# Side-chain changes in a minibinder against a TIGR02301 family protein

The target is a TIGR02301 family protein from Erythrobacteraceae.

Target sequence: MRMRATLAALALGAGLANVPAPALAQSAAFLPAEPQDFQCFTLMQQRRTQVANAPSLTAEQRVEILNNLTIISAFYAGRLSHYSSAEAGSQFRAAATLIGNSNRQQLDAFANTCANFYLSVMELLGNTSIQATNPQQRAPQTGAPQQGQR

Starting binder sequence: MSELIREIARLLARHSGSSPPARLFRRIVERTGVSPEKVYRAALFVLALFGLEDEAPELYEEFRRAR

A model of the two together, with the target as the first chain:
Amino acid sequence: MRMRATLAALALGAGLANVPAPALAQSAAFLPAEPQDFQCFTLMQQRRTQVANAPSLTAEQRVEILNNLTIISAFYAGRLSHYSSAEAGSQFRAAATLIGNSNRQQLDAFANTCANFYLSVMELLGNTSIQATNPQQRAPQTGAPQQGQR
Amino acid sequence: MSELIREIARLLARHSGSSPPARLFRRIVERTGVSPEKVYRAALFVLALFGLEDEAPELYEEFRRAR
């Protein structure tokens, strides 16, 4: 299987802006992109391995970074938890190949996309949860500074 | 924390390779008003996310000078 041809054929926007517009249009609460989820999980696992083995980090730094990467990995694992082992395995192998054929700039853009998607979902769900459990925050006042709190 | 991580990632993605990314530390502390410790922890994570964990010693030196 040709990894870079697969990347180009998918047109996943491994480039500059990787949040798919169709995913945003399809769900106000979520930004689903199934192939991207396998790729993001795989990249986060690779970053965890790199950090676990990095000689430049103190033990305290390593633990803190691994904790954060583990949280993001768990987010993506939850999104993928309903796939069969065979389908997940196939997608993880494709993701690993795509990452292995990516240059540094592509990987930096991809890591940024994975982190931003995670942060966007957590922010959206956090805001939705707060609004749903505190109805008075849903009644904005005209001209109030509440509109700038985001 | 999430807004701080985004800001650092944005600045790092646009950062010129002519200077070490750790030099952004003081600028971020000044811009955000966030404590140097919180900026340090967020920046450490962003460096690792970008595969730049080798910059962590210099980032720590910037943090040490600021605390």
């Amino acid at each position: 299987m040709r990894m870079r041809a697969t990347l180009a054929a998918l047109a996943l926007g491994a480039g500059l802006a990787n949040v798919p517009a169709p995913a945003l249009a399809q769900s106000a609460a979520f930004l689903p992109a199934e192939p991207q989820d396998f790729q993001c999980f795989t990249l986060m696992q690779q970053r965890r391995t790199q950090v676990a083995n990095a000689p430049s980090l103190t033990a305290e730094q390593r633990v803190e970074i691994l904790n954060n990467l583990t949280i993001i990995s768990a987010f993506y694992a939850g999104r993928l938890s309903h796939y069969s082992s065979a389908e997940a395995g196939s997608q993880f192998r494709a993701a690993a190949t795509l990452i292995g054929n990516s240059n540094r700039q592509q990987l930096d853009a991809f890591a940024n996309t994975c982190a931003n998607f995670y942060l966007s979902v957590m922010e959206l769900l956090g805001n939705t949860s707060i609004q749903a459990t505190n109805p008075q925050q849903r009644a904005p006042q005209t001209g109030a500074p509440q509109q700038g709190q985001r | 924390m999430s807004e701080l991580i985004r800001e650092i990632a944005r600045l790092l993605a646009r950062h010129s390779g002519s200077s070490p990314p750790a030099r952004l530390f003081r600028r971020i502390v000044e811009r955000t008003g966030v404590s140097p410790e919180k900026v340090y922890r967020a920046a450490l994570f962003v460096l690792a996310l970008f595969g730049l964990e080798d910059e962590a010693p210099e980032l720590y030196e910037e943090f040490r000078r600021a605390r």

Nothing here was measured: all structures and binding outcomes are computed predictions.

## Trial 1: Asp45 and Met49

The starting binder, the first reference, receives aspartate in place of Phe45 and methionine in place of Leu49, with a large predicted loss. In the reference's third helix, Phe45 lies against target Asn68, Leu69 and Ile72, and Leu49 against target Met44, Ala111 and Ala115. The variant cannot be placed reliably and is dropped. Burying a charge among nonpolar groups is probably costly, though neither change is isolated.

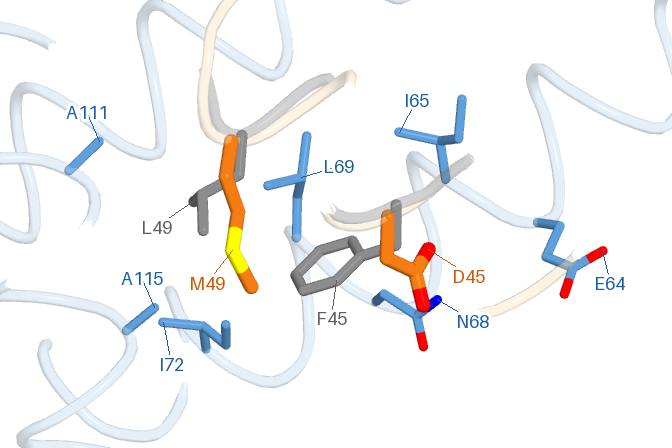
Binder Asp45 and Met49 overlaid on the earlier pose (old side chains gray, new orange), with target Glu64, Ile65, Asn68, Leu69, Ile72, Ala111 and Ala115 in blue. Each close-up shows one of several predicted models, with close polar atoms joined by dashes; a bond that most other predictions lack is treated as absent in the text.

## Trial 2: Glu57

With glutamate in place of Pro57, predicted binding is weaker, and the reference stands. Proline, in the fourth helix, rests against target Ser56, whereas glutamate finds no lasting partner. The compact ring may suit this spot better than a flexible, charged chain.

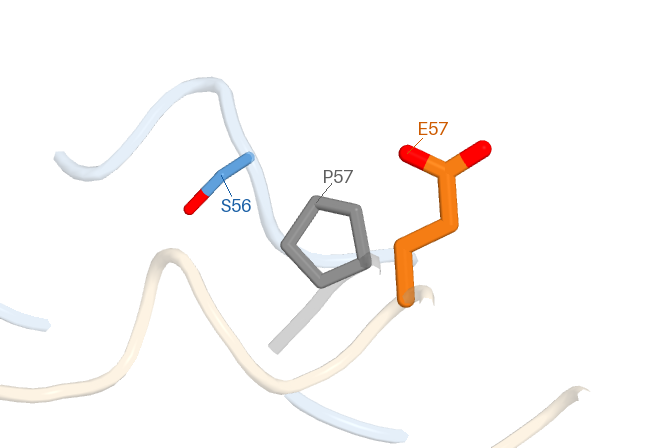
Glutamate in place of Pro57, with target Ser56.

## Trial 3: His41

Histidine in place of Arg41 gives a predicted gain and enters the reference. This third-helix position stays against target Glu64, but a hydrogen bond replaces the salt bridge. Histidine may pay less for being held still than the long arginine does.

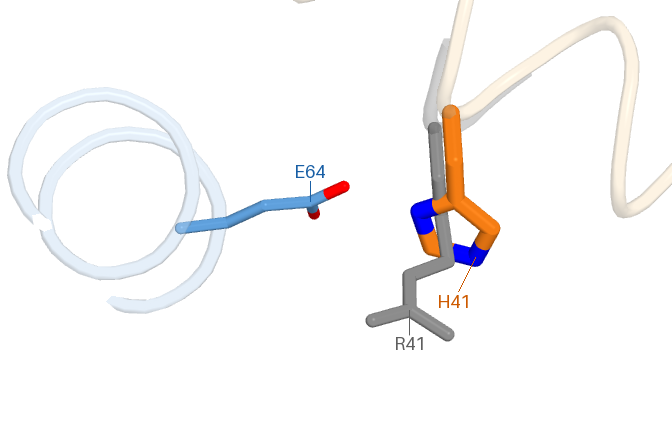
Histidine in place of Arg41, with target Glu64.

## Trial 4: Arg37 and Leu45

A variant with arginine in place of Glu37 and leucine in place of Phe45 is expected to be a weaker binder and is set aside. Neither residue at position 37 engages the target steadily. Leu45 keeps target Asn68 but loses Leu69 and Ile72, so reduced nonpolar contact may be the cost in this setting.

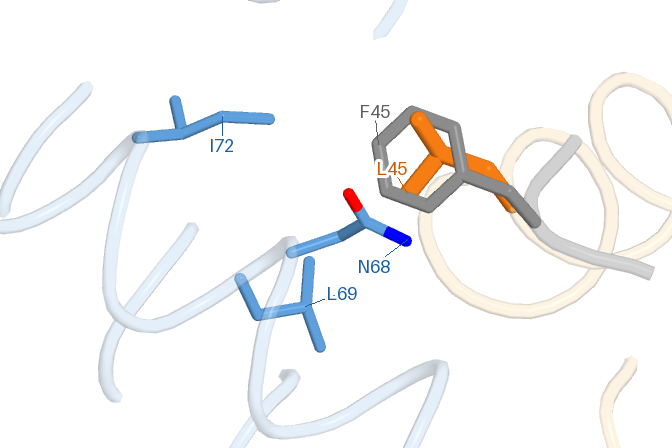
Leucine in place of Phe45, with target Asn68, Leu69 and Ile72.

## Trial 5: Trp49

Tryptophan in place of Leu49 brings a predicted loss, so leucine stays. Both touch target Met44 and Ala115 and form a backbone hydrogen bond with target Arg47, and tryptophan adds target Ala111. These contacts do not explain the loss, although the bulky ring may fit awkwardly.

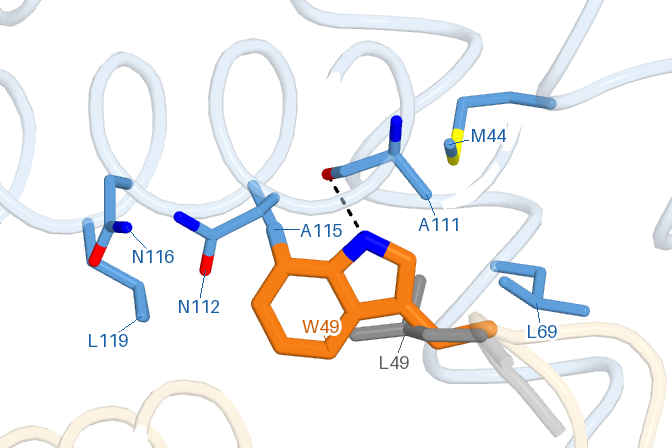
Tryptophan in place of Leu49, with target Met44, Leu69, Ala111, Asn112, Ala115, Asn116 and Leu119.

## Trial 6: Val56 and Gln67

With valine in place of Ala56 and glutamine in place of Arg67, predicted binding is stronger, and both are carried forward. In the fourth helix, Ala56 only grazes target Leu57 and Gln61, while valine settles against that leucine. Position 67, at the binder's end, has no stable contact either way. Better nonpolar packing is a plausible cause, but the changes are not separated.

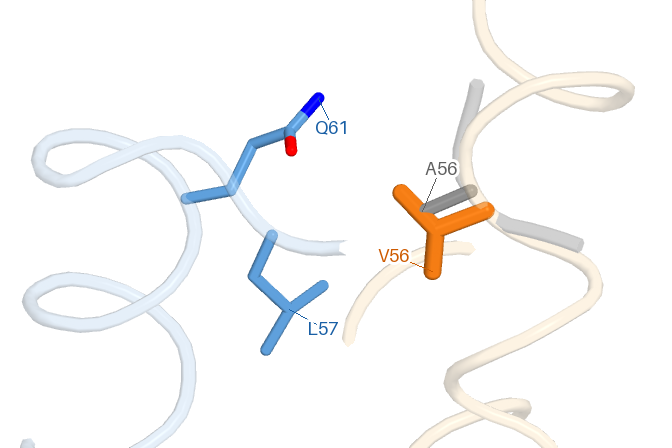
Valine in place of Ala56, with target Leu57 and Gln61.

## Trial 7: Arg37 and Glu60

Arginine in place of Glu37 and glutamate in place of Tyr60 leave predicted binding about the same, and neither is kept. In the fourth helix, Glu60 hydrogen-bonds to target Gln61, which tyrosine only brushes, while Arg37 has no regular partner. Competition from water may limit the new bond's value.

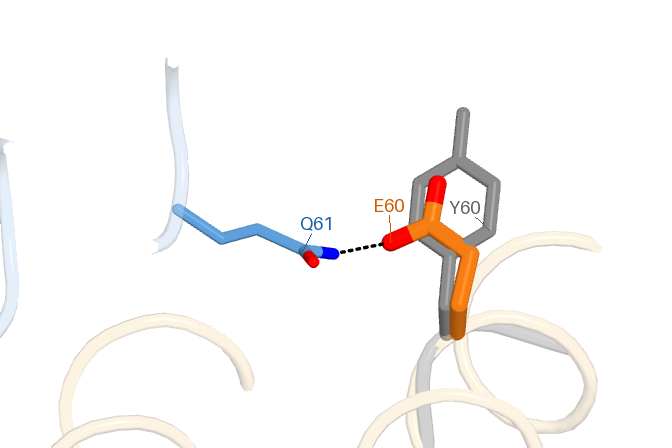
Glutamate in place of Tyr60, with target Gln61.

## Trial 8: Arg37

Alone, arginine in place of Glu37 is predicted to be neutral, so the reference holds. This third-helix position forms no persistent target contact with either charge. That points to Leu45 as the likelier source of the loss in trial 4.

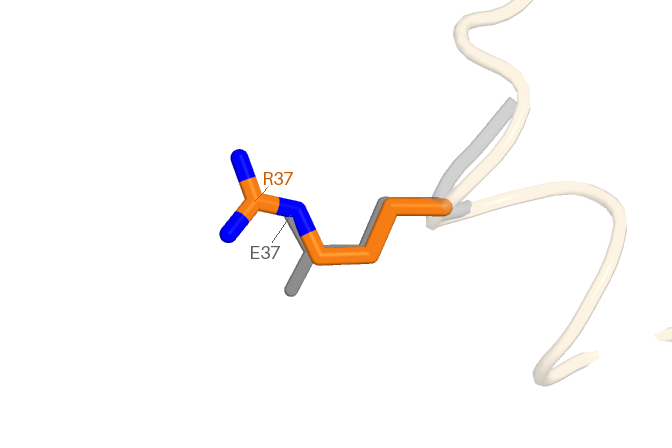
Arginine in place of Glu37, with no target residue near enough to draw.

## Trial 9: Ser41

Serine in place of His41 produces a predicted loss, and histidine remains. Serine preserves the hydrogen bond to target Glu64 but no longer lies against that residue, suggesting that the ring's packing matters alongside its polarity.

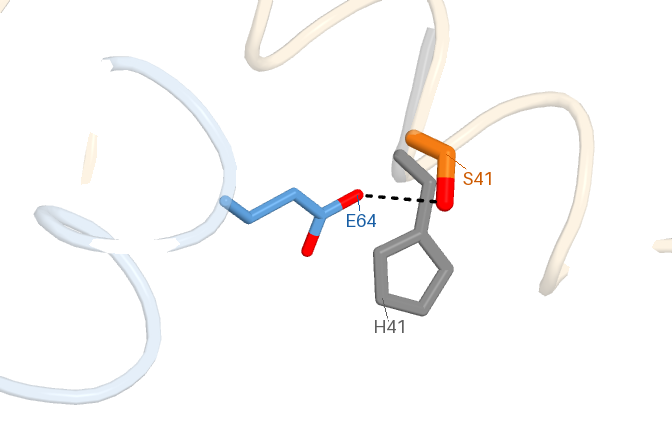
Serine in place of His41, with target Glu64.

## Trial 10: Leu9, Glu17, Leu45 and Glu60

This trial puts leucine in place of Ala9, glutamate in place of Gly17, leucine in place of Phe45 and glutamate in place of Tyr60. The result is a predicted gain and a new reference.

In the first helix, Leu9 reaches target Ala115, whereas alanine only skims target Asn112. In a loop, Glu17 gains a faint contact with the oppositely charged target Arg104, and Glu60 again bonds to target Gln61. Leu45 loses target Ile72 but this time holds both Asn68 and Leu69.

Elsewhere, binder Leu49 gains target Leu69, while binder Arg6 and Leu44 lose packing against target Asn116 and Glu64, respectively. The added contacts may offset the smaller side chain at position 45, but no single change can take the credit.

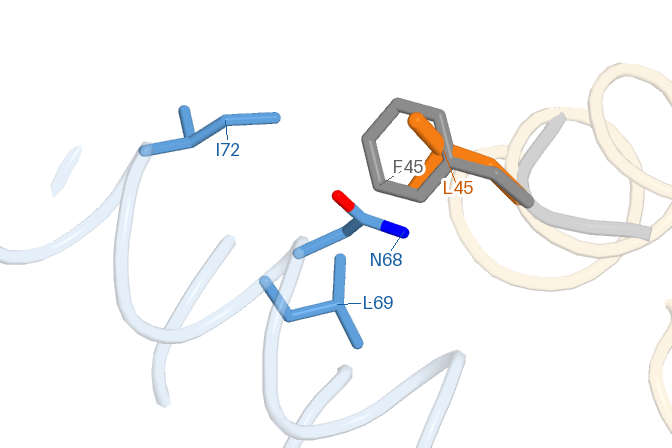
Leucine in place of Phe45, with target Asn68, Leu69 and Ile72.

## Trial 11: His53 and Gly54

Histidine in place of Glu53 and glycine in place of Asp54 make little predicted difference and are not adopted. In the fourth helix, His53 retains the backbone hydrogen bond with target Ser56 and trades target Leu57 for Gln50 and Ala54. Gly54 gives up aspartate's hydrogen bond to that serine, and packing against target Gln61 passes from binder Leu44 to Val56. The exchanges may roughly cancel.

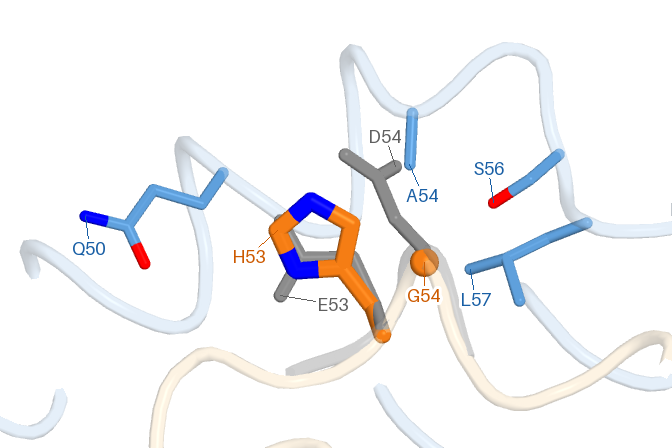
Binder changes to His53 and Gly54, with target Gln50, Ala54, Ser56 and Leu57.

## Trial 12: Gln49 and Tyr50

With glutamine in place of Leu49 and tyrosine in place of Phe50, predicted binding is far weaker, and both are discarded. In the reference, Leu49 meets target Met44 and Leu69, and Phe50 meets target Asp108 and Ala111. No dependable bound arrangement emerges for the variant. Both changes add polar groups that may be costly to bury, and either could be responsible.

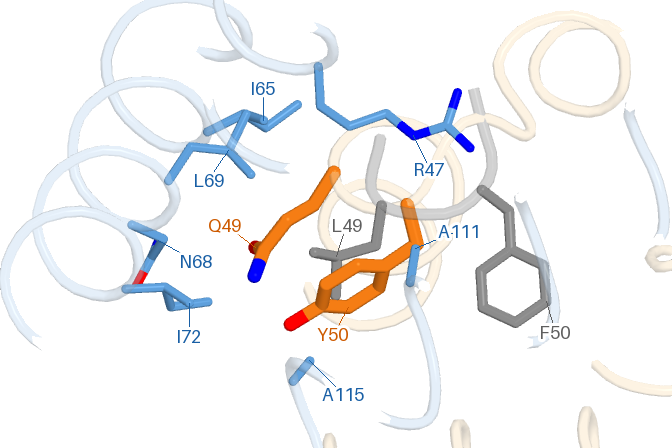
Binder changes to Gln49 and Tyr50, with target Arg47, Ile65, Asn68, Leu69, Ile72, Ala111 and Ala115.

## Trial 13: Val41, Met49, His54 and Thr60

The variant has valine in place of His41, methionine in place of Leu49, histidine in place of Asp54 and threonine in place of Glu60. It is expected to be a weaker binder, leaving the reference unchanged.

Val41 leaves target Glu64 for Thr6, and His54 loses the hydrogen bond to target Ser56. Met49 exchanges target Leu69 for Ile72 and Ala115. Thr60 still bonds to target Gln61, though binder Leu44 no longer rests there. The missing hydrogen bonds may contribute, but individual effects are unresolved.

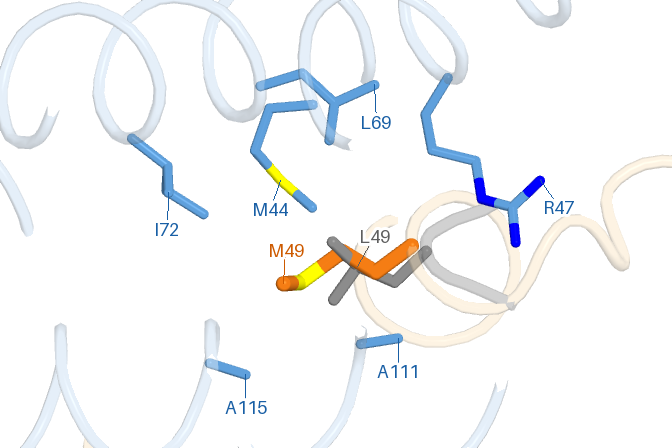
Methionine in place of Leu49, with target Met44, Arg47, Leu69, Ile72, Ala111 and Ala115.

## Trial 14: Leu13, Tyr44, Leu51 and Ala60

Leucine in place of Ala13, tyrosine in place of Leu44, leucine in place of Gly51 and alanine in place of Glu60 together give a large predicted loss. None is retained, and the variant's placement is uncertain.

In the reference, Leu44 sits against target Gln61 and Ile65, the loop residue Gly51 grazes target Arg47, and Ala13 has no settled contact. Larger residues at positions 44 and 51 might crowd the interface, and alanine cannot reproduce glutamate's bond to target Gln61.

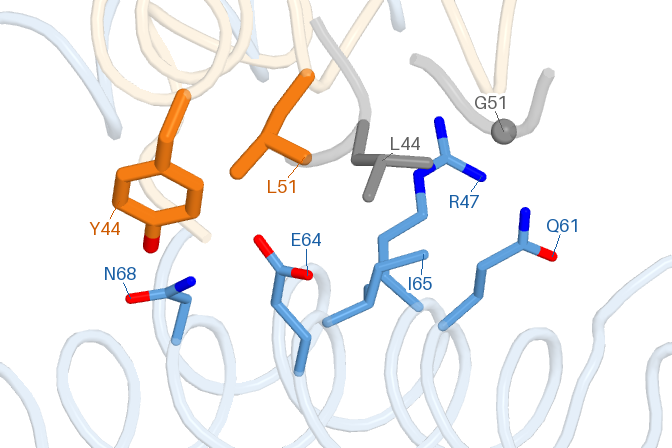
Binder Tyr44 and Leu51 overlaid on the earlier pose, with target Arg47, Gln61, Glu64, Ile65 and Asn68.

## Trial 15: Glu11 and Asp20

Glutamate in place of Leu11 and aspartate in place of Pro20 yield a predicted gain, and both join the reference. Neither position, in the first helix and a loop respectively, touches the target consistently before or after. Contacts therefore offer no explanation, though an effect on the binder's fold or charge is possible.

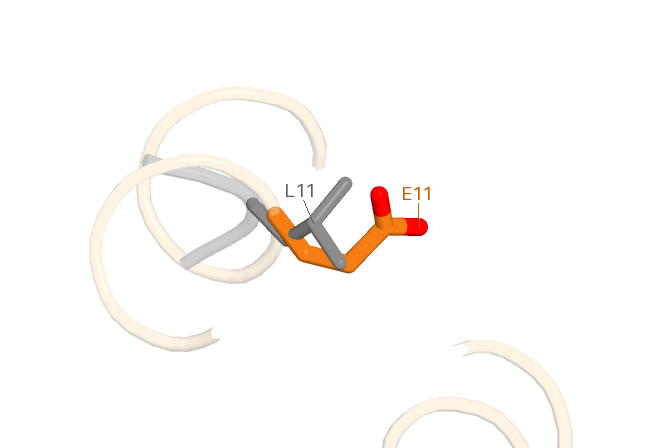
Glutamate in place of Leu11, with no target residue near enough to draw.

## Trial 16: Glu10 and His13

With glutamate in place of Arg10 and histidine in place of Ala13, predicted binding is essentially unchanged, and the reference stays. In the first helix, position 10 remains without a steady partner, while His13 gains contact with target Asn112. An extra contact need not bring a predicted gain.

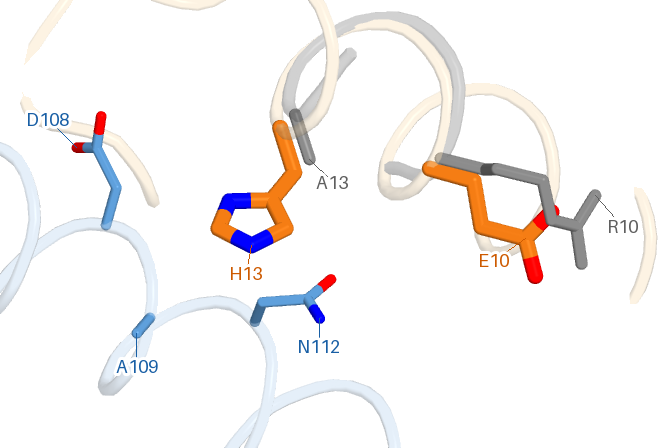
Binder changes to Glu10 and His13, with target Asp108, Ala109 and Asn112.

## The resulting design and what the predictions favor

The best design comes from trial 15. Its interface is modelled with confidence, and it is expected to be a far stronger binder than the starting design.

Final sequence: MSELIREILRELARHSESSDPARLFRRIVERTGVSPEKVYHAALLVLALFGLEDEVPELEEEFRRAQ

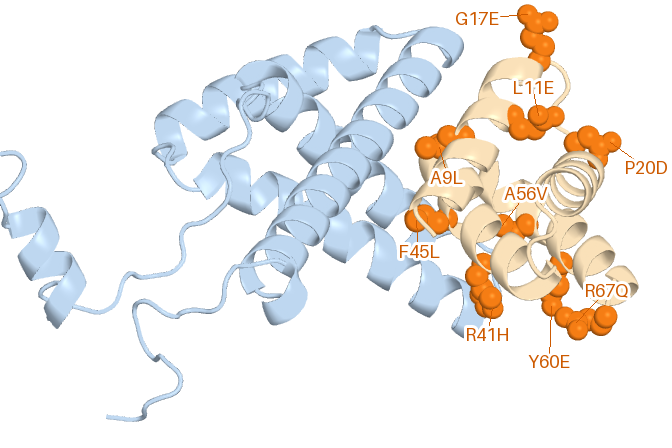
The final complex, with the target pale blue, the binder pale orange and side chains that differ from the start as orange spheres.

The predictions favor a nonpolar face on the binder's third helix. Leu44 and Ala48 cover target Ile65, leucine or phenylalanine at position 45 meets target Asn68 and Leu69, Leu49 meets target Met44, and Phe50 meets target Ala111. Val56 against target Leu57 and Leu9 against target Ala115 extend this surface, although these two, like Leu45, appear in predicted gains only alongside other changes.

Around that face, the favored side chains are mostly polar. The clearest case is His41, which both packs against and hydrogen-bonds to target Glu64. Asp54 bonds to target Ser56, with the compact Pro57 alongside, and Tyr40 and Glu60 bond to target Gln61. Binder Ser2, Ile5 and Arg6 engage the patch around target Leu119 and Glu123 but are never varied.

The predictions argue against tryptophan at binder position 49, serine at 41 and glutamate at 57. Less directly, combined changes warn against adding charge or polarity to the nonpolar face, or bulk at positions 44 and 51.